# Reshaping a Nanobody Surface Against a YdhG-like Domain

The target is a YdhG-like domain-containing protein from Gammaproteobacteria.

Target sequence: MQSDIENKFDAYPADARQRLYEIRRLIFEMADELKLGVITEELKWGEASYCSKIGSPIRLDWKEKHPNQVSLFVHCQTQLMETYKELYADRLAFVGKREIQLPLSAPMPLTELRSCIAMALQYHQLKHLPLLGA

Starting nanobody, numbered straight along the chain rather than by an antibody scheme: QVQLVESGGGVVQAGGSLRLSCAASGSIPPSMRLAWYRQAPGNVRRLVAAIIELFFFENYEDSVRGRFTISRDNAENTVSLQMNSLKPEDTAIYYCNVREVFGKNRDEYQSWGQGTQVTVSS

Computed backbone of the complex, before any changes:
Amino acid sequence: MQSDIENKFDAYPADARQRLYEIRRLIFEMADELKLGVITEELKWGEASYCSKIGSPIRLDWKEKHPNQVSLFVHCQTQLMETYKELYADRLAFVGKREIQLPLSAPMPLTELRSCIAMALQYHQLKHLPLLGA
Amino acid sequence: QVQLVESGGGVVQAGGSLRLSCAASGSIPPSMRLAWYRQAPGNVRRLVAAIIELFFFENYEDSVRGRFTISRDNAENTVSLQMNSLKPEDTAIYYCNVREVFGKNRDEYQSWGQGTQVTVSS
Repeated sequence: MQSDIENKFDAYPADARQRLYEIRRLIFEMADELKLGVITEELKWGEASYCSKIGSPIRLDWKEKHPNQVSLFVHCQTQLMETYKELYADRLAFVGKREIQLPLSAPMPLTELRSCIAMALQYHQLKHLPLLGA
Repeated sequence: QVQLVESGGGVVQAGGSLRLSCAASGSIPPSMRLAWYRQAPGNVRRLVAAIIELFFFENYEDSVRGRFTISRDNAENTVSLQMNSLKPEDTAIYYCNVREVFGKNRDEYQSWGQGTQVTVSS
């Protein structure tokens, strides 16, 4: 039996689908490593959404309009995107207040991406600190 | 409060390498920010590199990025700074620093070593 998110990802091109599943796996592995308990995984407004009990949601998607990349989204009203831009402006691609663009042609930027995911998954413990504690 | 002892400083020719080590008196939780700072004569103490295990975070001052590497050894309770391609402008006293990520009053929740001199001769 296949979830709504699996149905959505499986309809995408093979390279985008594989990258989205890699990022999903990273989120769950990191939640386990950080001992954050259950990740709520659900489809929200057409996007795969992942949230820990103490975090802010991470969303993943691929858009037909930009076929050569996948995206990781964060909540636009958090301190996350401005923190990421301060730390990683030269190493990650950002759009607006919620989007990190991840080109399919490049290796996944694991060092930067793990830090971004970790901050989102622990957001409510960090949100009142300059640069989320960094 | 954790006590910190730096070692590995010395005199080295430009282009050479040094490895600084900082030993902590006790276990350092993942929620600690570990850092190296440096202070040249007549200047303020400035951040060189920082690492936070809790976030998988590493950051470096622009002038050392690509030349210096901060690392943490949990079994030995140490933080190290590998310094390659050293330049005379890297000459300074280097200080190890530990602070709580979650502390509201950072002065109460951080520790400094006494410093180790690094001198890079031309």

Every structure and every binding outcome below was computed, not measured, so experiments could tell a different story.

## Round 1: F56Y

The first change was in CDR2 of the binder, where F56 packed against the target's M30, E33, L34 and R114. Tyrosine keeps the aromatic ring and adds a polar hydroxyl. Would that suit a patch that mixes greasy and charged residues?

The change was predicted to weaken binding, so the baseline stayed as it was. The model did not settle on a trustworthy placement for Y56, so its contacts cannot explain the drop.

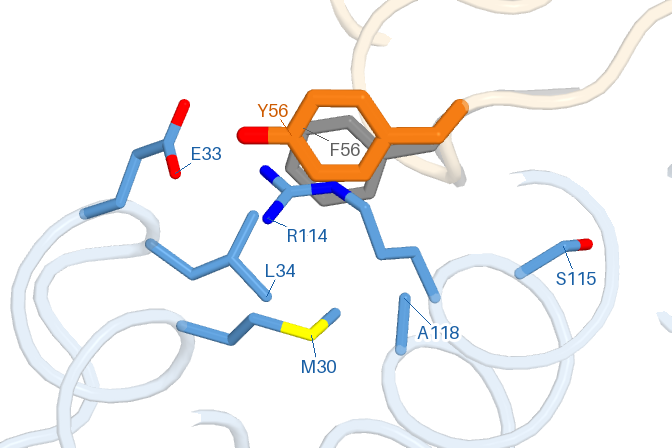
F56Y, with the old side chain in gray, the new one in orange and target residues including M30, E33, L34 and R114 in blue, the variant laid onto the earlier pose. Here and below, any dashes link polar atoms that lie close in one sampled model; a bond that most other predictions lack is treated as absent in the text.

## Round 2: V101I

This change moved to CDR3. V101 made only loose contact with the target's L126, L129 and G133. Isoleucine is just as greasy and slightly larger.

Predicted affinity increased by a large margin, and V101I entered the baseline. I101 now packed firmly against L129 and G133. Nearby, the binder's F55 gained contact with A118 and A134, and F102 gained contact with L129. The likely reason is that the extra bulk filled space beside a greasy surface that valine had left partly uncovered.

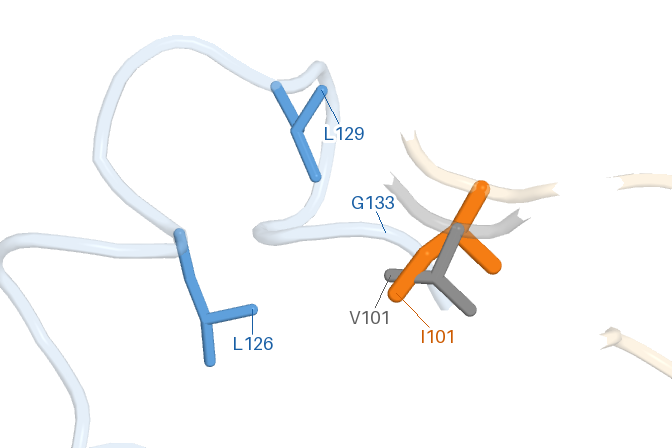
V101I beside the target's L126, L129 and G133.

## Round 3: I52V and F56Y

Two CDR2 changes were made together. I52 packed on the target's A134, and valine would shorten it. F56 still sat against M30, E33, L34 and R114, and F56Y was tried again, this time alongside I101.

The pair was predicted to strengthen binding, and both changes were carried forward. V52 kept only a light touch on G133. Y56 stayed packed on M30, L34 and R114 and formed a hydrogen bond to E33. That bond may have helped, since a hydroxyl offers a charged residue something a plain ring cannot. Still, F56Y alone had done worse in an earlier background, and this round does not separate its effect from that of I52V.

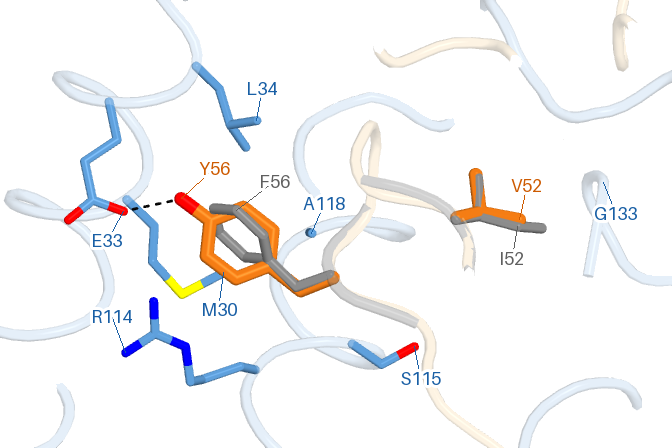
I52V and F56Y together, near the target's M30, E33, L34, R114 and G133.

## Round 4: R33G

R33, in CDR1, rested loosely near the target's G133 and A134. Glycine would remove the whole side chain, along with its positive charge.

Predicted affinity decreased sharply, and the baseline was kept. No reliable arrangement emerged for the variant. R33's light contacts do not account for so large a loss.

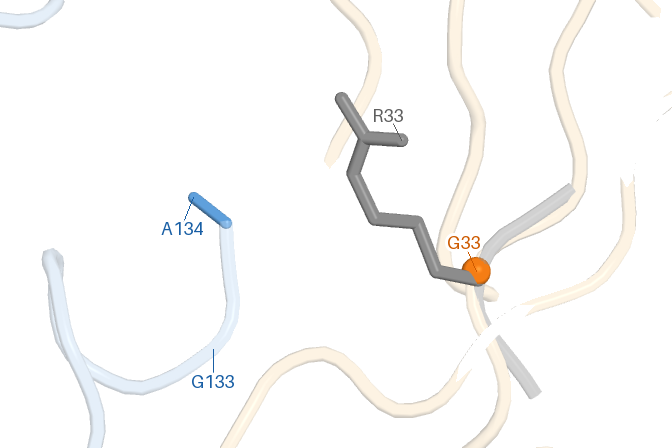
R33G near the target's G133 and A134, with the variant laid onto the earlier pose.

## Round 5: F57W

In CDR2, F57 packed on the target's L87 and A134. Tryptophan is also aromatic, but considerably larger.

The change was predicted to weaken binding greatly, and F57 stayed. The modelled position of W57 was too uncertain to read contacts from. One plausible reason is size: the space that held phenylalanine may not have had room for a bigger ring system.

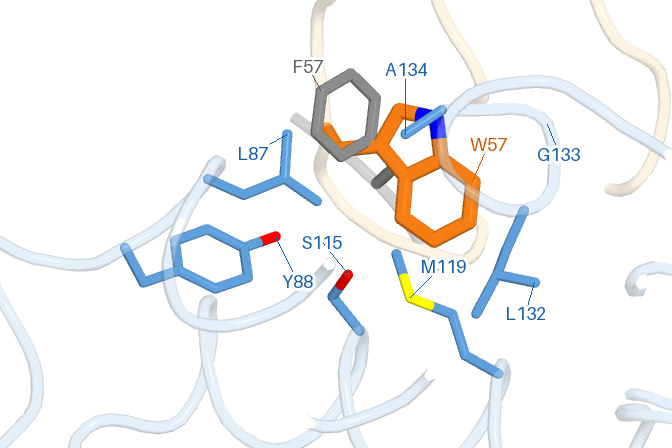
F57W among target residues including L87, G133 and A134.

## Round 6: R33L

Position 33 came up again, with R33 still lying lightly against the target's G133 and A134. Unlike glycine, leucine keeps a sizeable side chain, but it is greasy and uncharged.

Binding was again predicted to be much weaker, and the arginine remained. The model gave no dependable pose for L33. Both replacements removed the positive charge, which may be what mattered, although the contacts show no charged partner for it on the target.

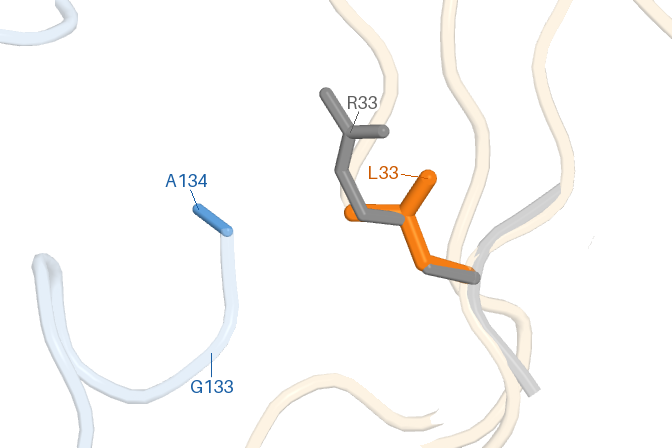
R33L near the target's G133 and A134, with the variant laid onto the earlier pose.

## Round 7: L54T and Y56W

Two CDR2 positions changed at once. L54 made a hydrogen bond to the target's Q122 through its backbone, and threonine would make its side chain smaller and more polar. Y56 packed on M30, L34 and R114 and hydrogen-bonded to E33, and tryptophan would bring a larger aromatic group.

Predicted affinity fell steeply, so neither change was kept. Neither new residue could be placed with confidence. Tryptophan lacks tyrosine's hydroxyl, which may have cost the link to E33, but the round cannot divide the loss between the two positions.

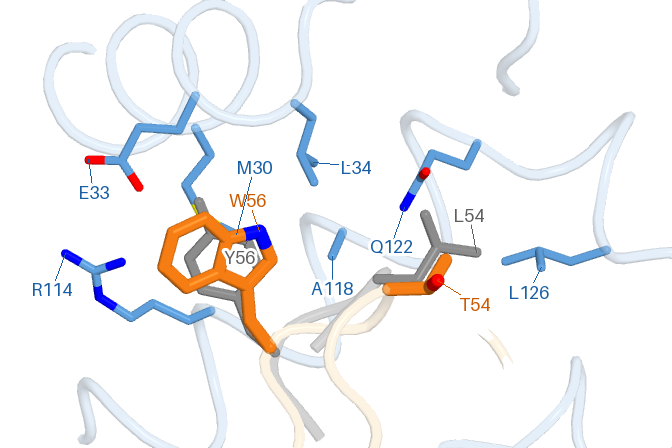
L54T and Y56W, near target residues including M30, E33, L34, R114 and Q122.

## Round 8: N59R and I101V

N59, in CDR2, formed a hydrogen bond to the target's R91, and arginine would put a positive charge there. In CDR3, I101 packed on L129, and the second change returned it to valine.

Together they were predicted to weaken binding by a wide margin, and the baseline did not move. The variant's contacts could not be read with any certainty. Placing one positive charge near another may have hurt, but valine at 101 had also been the weaker choice in round 2, so the blame cannot be assigned.

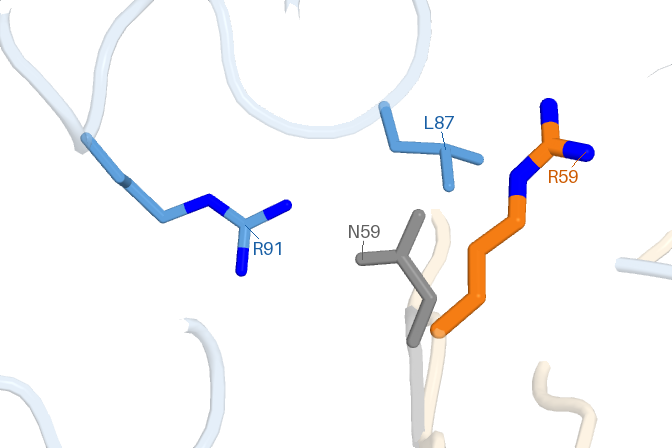
N59R near the target's L87 and R91, with the variant laid onto the earlier pose.

## Round 9: F102V

F102, next door in CDR3, packed on the target's L126 and L129. Valine is greasy too, but much smaller and without a ring.

This change was predicted to weaken binding severely, and F102 stayed. V102 had no pose worth trusting. The likely reason is lost bulk: valine has far less surface to lay against two leucines.

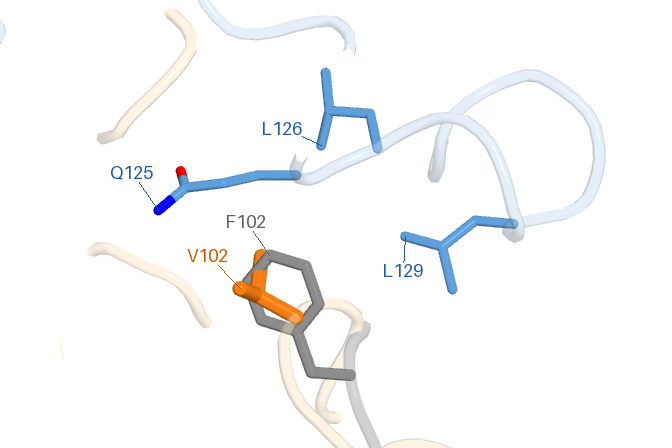
F102V beside the target's Q125, L126 and L129.

## Round 10: F55L

In CDR2, F55 made a backbone hydrogen bond to the target's S115 and packed on A118, M119, L126, G133 and A134. Leucine stays greasy but trades the flat ring for a smaller, branched shape.

Predicted affinity increased, and F55L joined the baseline. L55 kept the backbone bond to S115 and its packing on M119, L126, G133 and A134, while giving up A118. Elsewhere, the binder's R65 no longer packed against the target's R91. A more compact side chain may simply have fitted better, but the contacts show losses rather than gains, so they do not settle it.

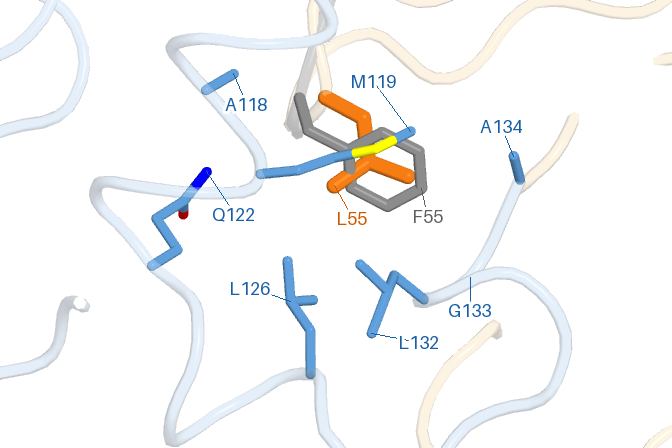
F55L among target residues including A118, M119, L126, G133 and A134.

## Round 11: V52I and E58L

Two CDR2 changes followed. V52 lightly touched the target's G133, and V52I restored the original isoleucine. E58 packed on T111, and leucine would replace its negative charge with a greasy side chain.

Predicted affinity was essentially unchanged, so the baseline was left alone. I52 packed on A134 again, while L58 only grazed T111. The binder also lost N59's hydrogen bond to R91, the closeness of D62 to the like-charged D90, and I101's packing on L129. Gains and losses may have offset each other, but the pair hides what each change did.

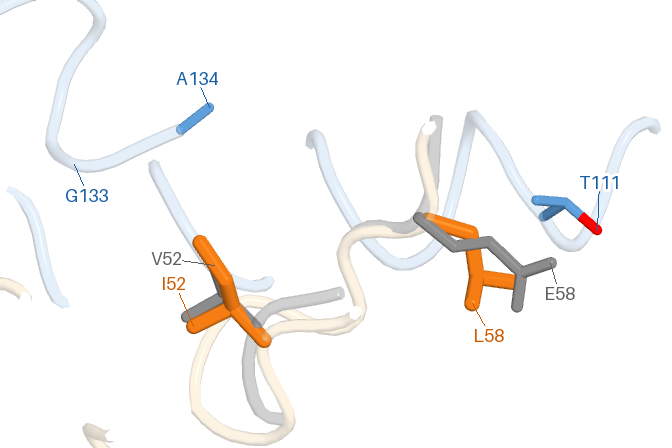
V52I and E58L near the target's T111, G133 and A134.

## Round 12: V52A

Position 52 was then changed alone. V52 had its light contact with the target's G133, and alanine would cut the side chain down to a single methyl group.

The change was predicted to weaken binding, and V52 was retained. A52 had no lasting contact with the target. The surroundings shifted too: R33 packed on A134, L54 on L34, and the side chain of R99 hydrogen-bonded to the backbone of G133. In exchange, L54 lost Q122, I101 lost G133 and F102 lost L129. Alanine was probably too small to support the neighboring loops as valine had.

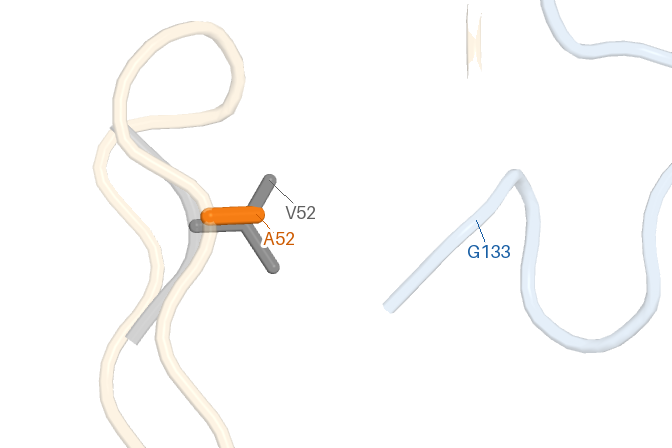
V52A near the target's G133.

## Round 13: I101W

In CDR3, I101 packed on the target's L129 and G133. Tryptophan would offer a much larger greasy surface at the same spot.

Binding was predicted to become far weaker, and I101 stayed. W101 actually touched more of the target, packing on L126 as well as L129 and G133. However, L54 lost its packing on Q122, N59 lost its hydrogen bond to R91, and D62 moved away from D90. The oversized side chain may have gained contact locally while disturbing the rest of the interface.

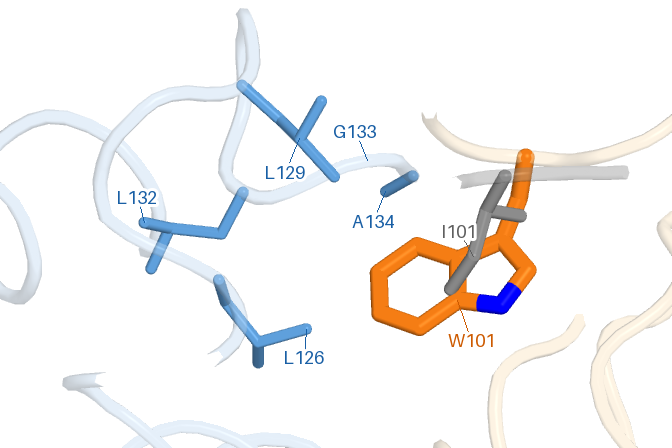
I101W among target residues including L126, L129 and G133.

## Round 14: Y56G

Y56, in CDR2, now packed on the target's M30, L34, R114 and A118 and hydrogen-bonded to E33. Glycine would leave the position with no side chain at all.

Predicted affinity dropped heavily, and the tyrosine was kept. The model offered no firm pose for the variant. The simplest reason is that glycine can supply neither the packing nor the side-chain hydrogen bond.

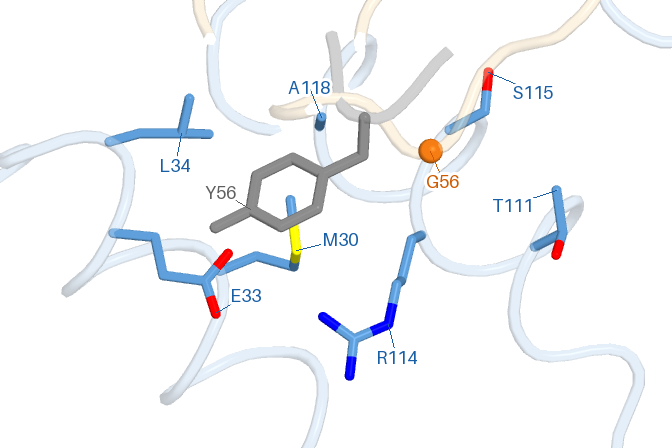
Y56G among target residues including M30, E33, L34, R114 and A118.

## Round 15: L55A and Y56M

Neighboring CDR2 residues changed together. L55 hydrogen-bonded through its backbone to the target's S115 and packed on M119, L126, G133 and A134, and alanine would remove most of its bulk. Y56 packed on M30, L34, R114 and A118 and bonded to E33, and methionine would be greasy and flexible, with no hydroxyl.

The pair was predicted to weaken binding drastically, and neither change was adopted. Contacts for A55 and M56 remained unresolved. Lost bulk at 55 and lost polarity at 56 are both reasonable suspects, and the round cannot choose between them.

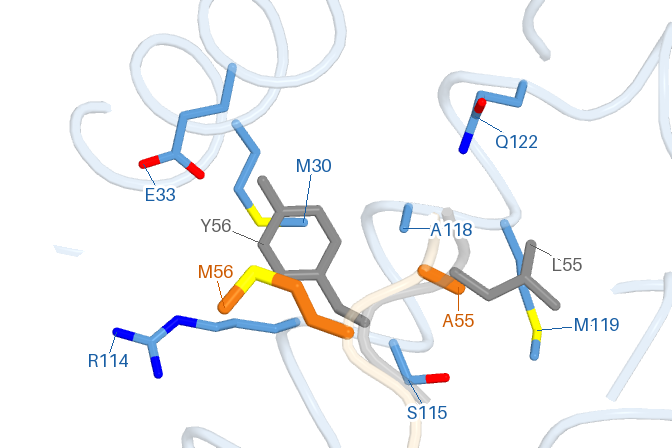
L55A and Y56M near target residues including E33, R114, S115 and M119, with the variant laid onto the earlier pose.

## Round 16: I101K

Position 101 returned once more, with I101 on the target's L129 and G133. Lysine is long but carries a positive charge.

The change was predicted to weaken binding, and isoleucine held its place. K101 found no stable contact with the target. N59 lost its bond to R91, D62 its closeness to D90, and F102 its packing on L126. A charged side chain was probably a poor match for this greasy patch.

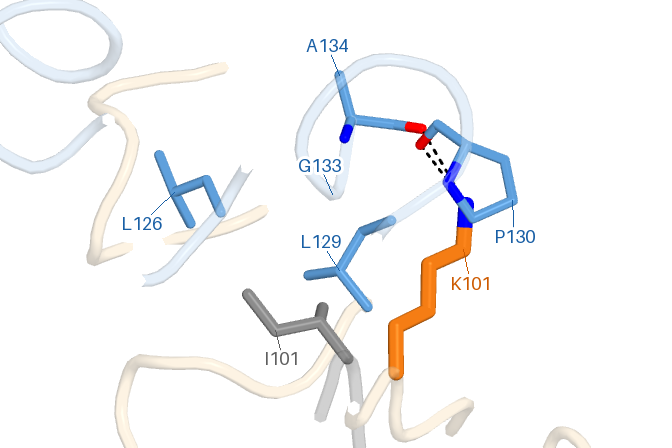
I101K near target residues including L126, L129 and G133.

## The final design

The baseline from round 10 was the overall best. It carries I52V, F55L, F56Y and V101I, and its predicted affinity is far higher than the starting design's.

Final nanobody sequence: QVQLVESGGGVVQAGGSLRLSCAASGSIPPSMRLAWYRQAPGNVRRLVAAIVELLYFENYEDSVRGRFTISRDNAENTVSLQMNSLKPEDTAIYYCNVREIFGKNRDEYQSWGQGTQVTVSS

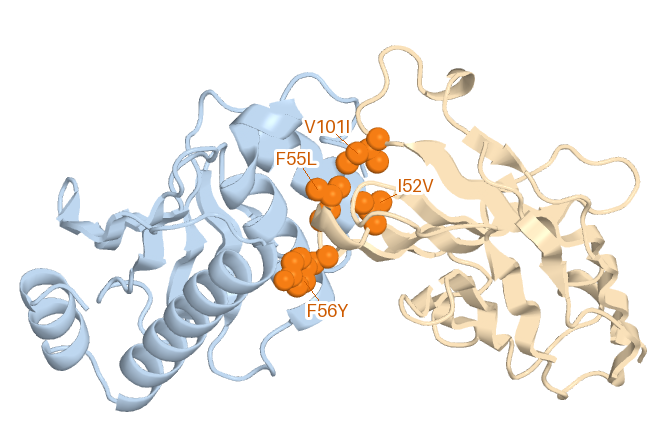
The whole final complex, with the target in pale blue, the binder in pale orange and the side chains that differ from the start as orange spheres.

## What this target wants from a binder

The predictions favor a greasy CDR3 tip against the target's L126, L129 and G133. At 101, isoleucine suited the site best: valine was too slight, tryptophan too large and lysine charged. At 102, phenylalanine was favored over the smaller valine.

In CDR2, the predictions favor leucine at 55, facing M119, L126, G133 and A134. Alanine there fared badly, though only alongside another change. Position 56 appears to want tyrosine, which can pack on M30, L34 and R114 while bonding to E33. That preference depends on context, because F56Y lost on its own before it gained with I52V. Glycine at 56 was clearly disfavored, while tryptophan and methionine were tested only in pairs. At 57, keep phenylalanine against L87 and A134, and avoid tryptophan.

Position 52 is best filled by valine or isoleucine, with alanine too small. At 33, keep arginine, since both uncharged replacements lost heavily for reasons the contacts leave open. Asparagine at 59 is a sensible partner for R91, and adding positive charge there looks risky, though that change was never tested alone. Positions 54 and 58 remain open questions, since each was changed only with another residue.

The broader lesson is to match size as well as greasiness: more contact at one position did not guarantee stronger predicted binding overall.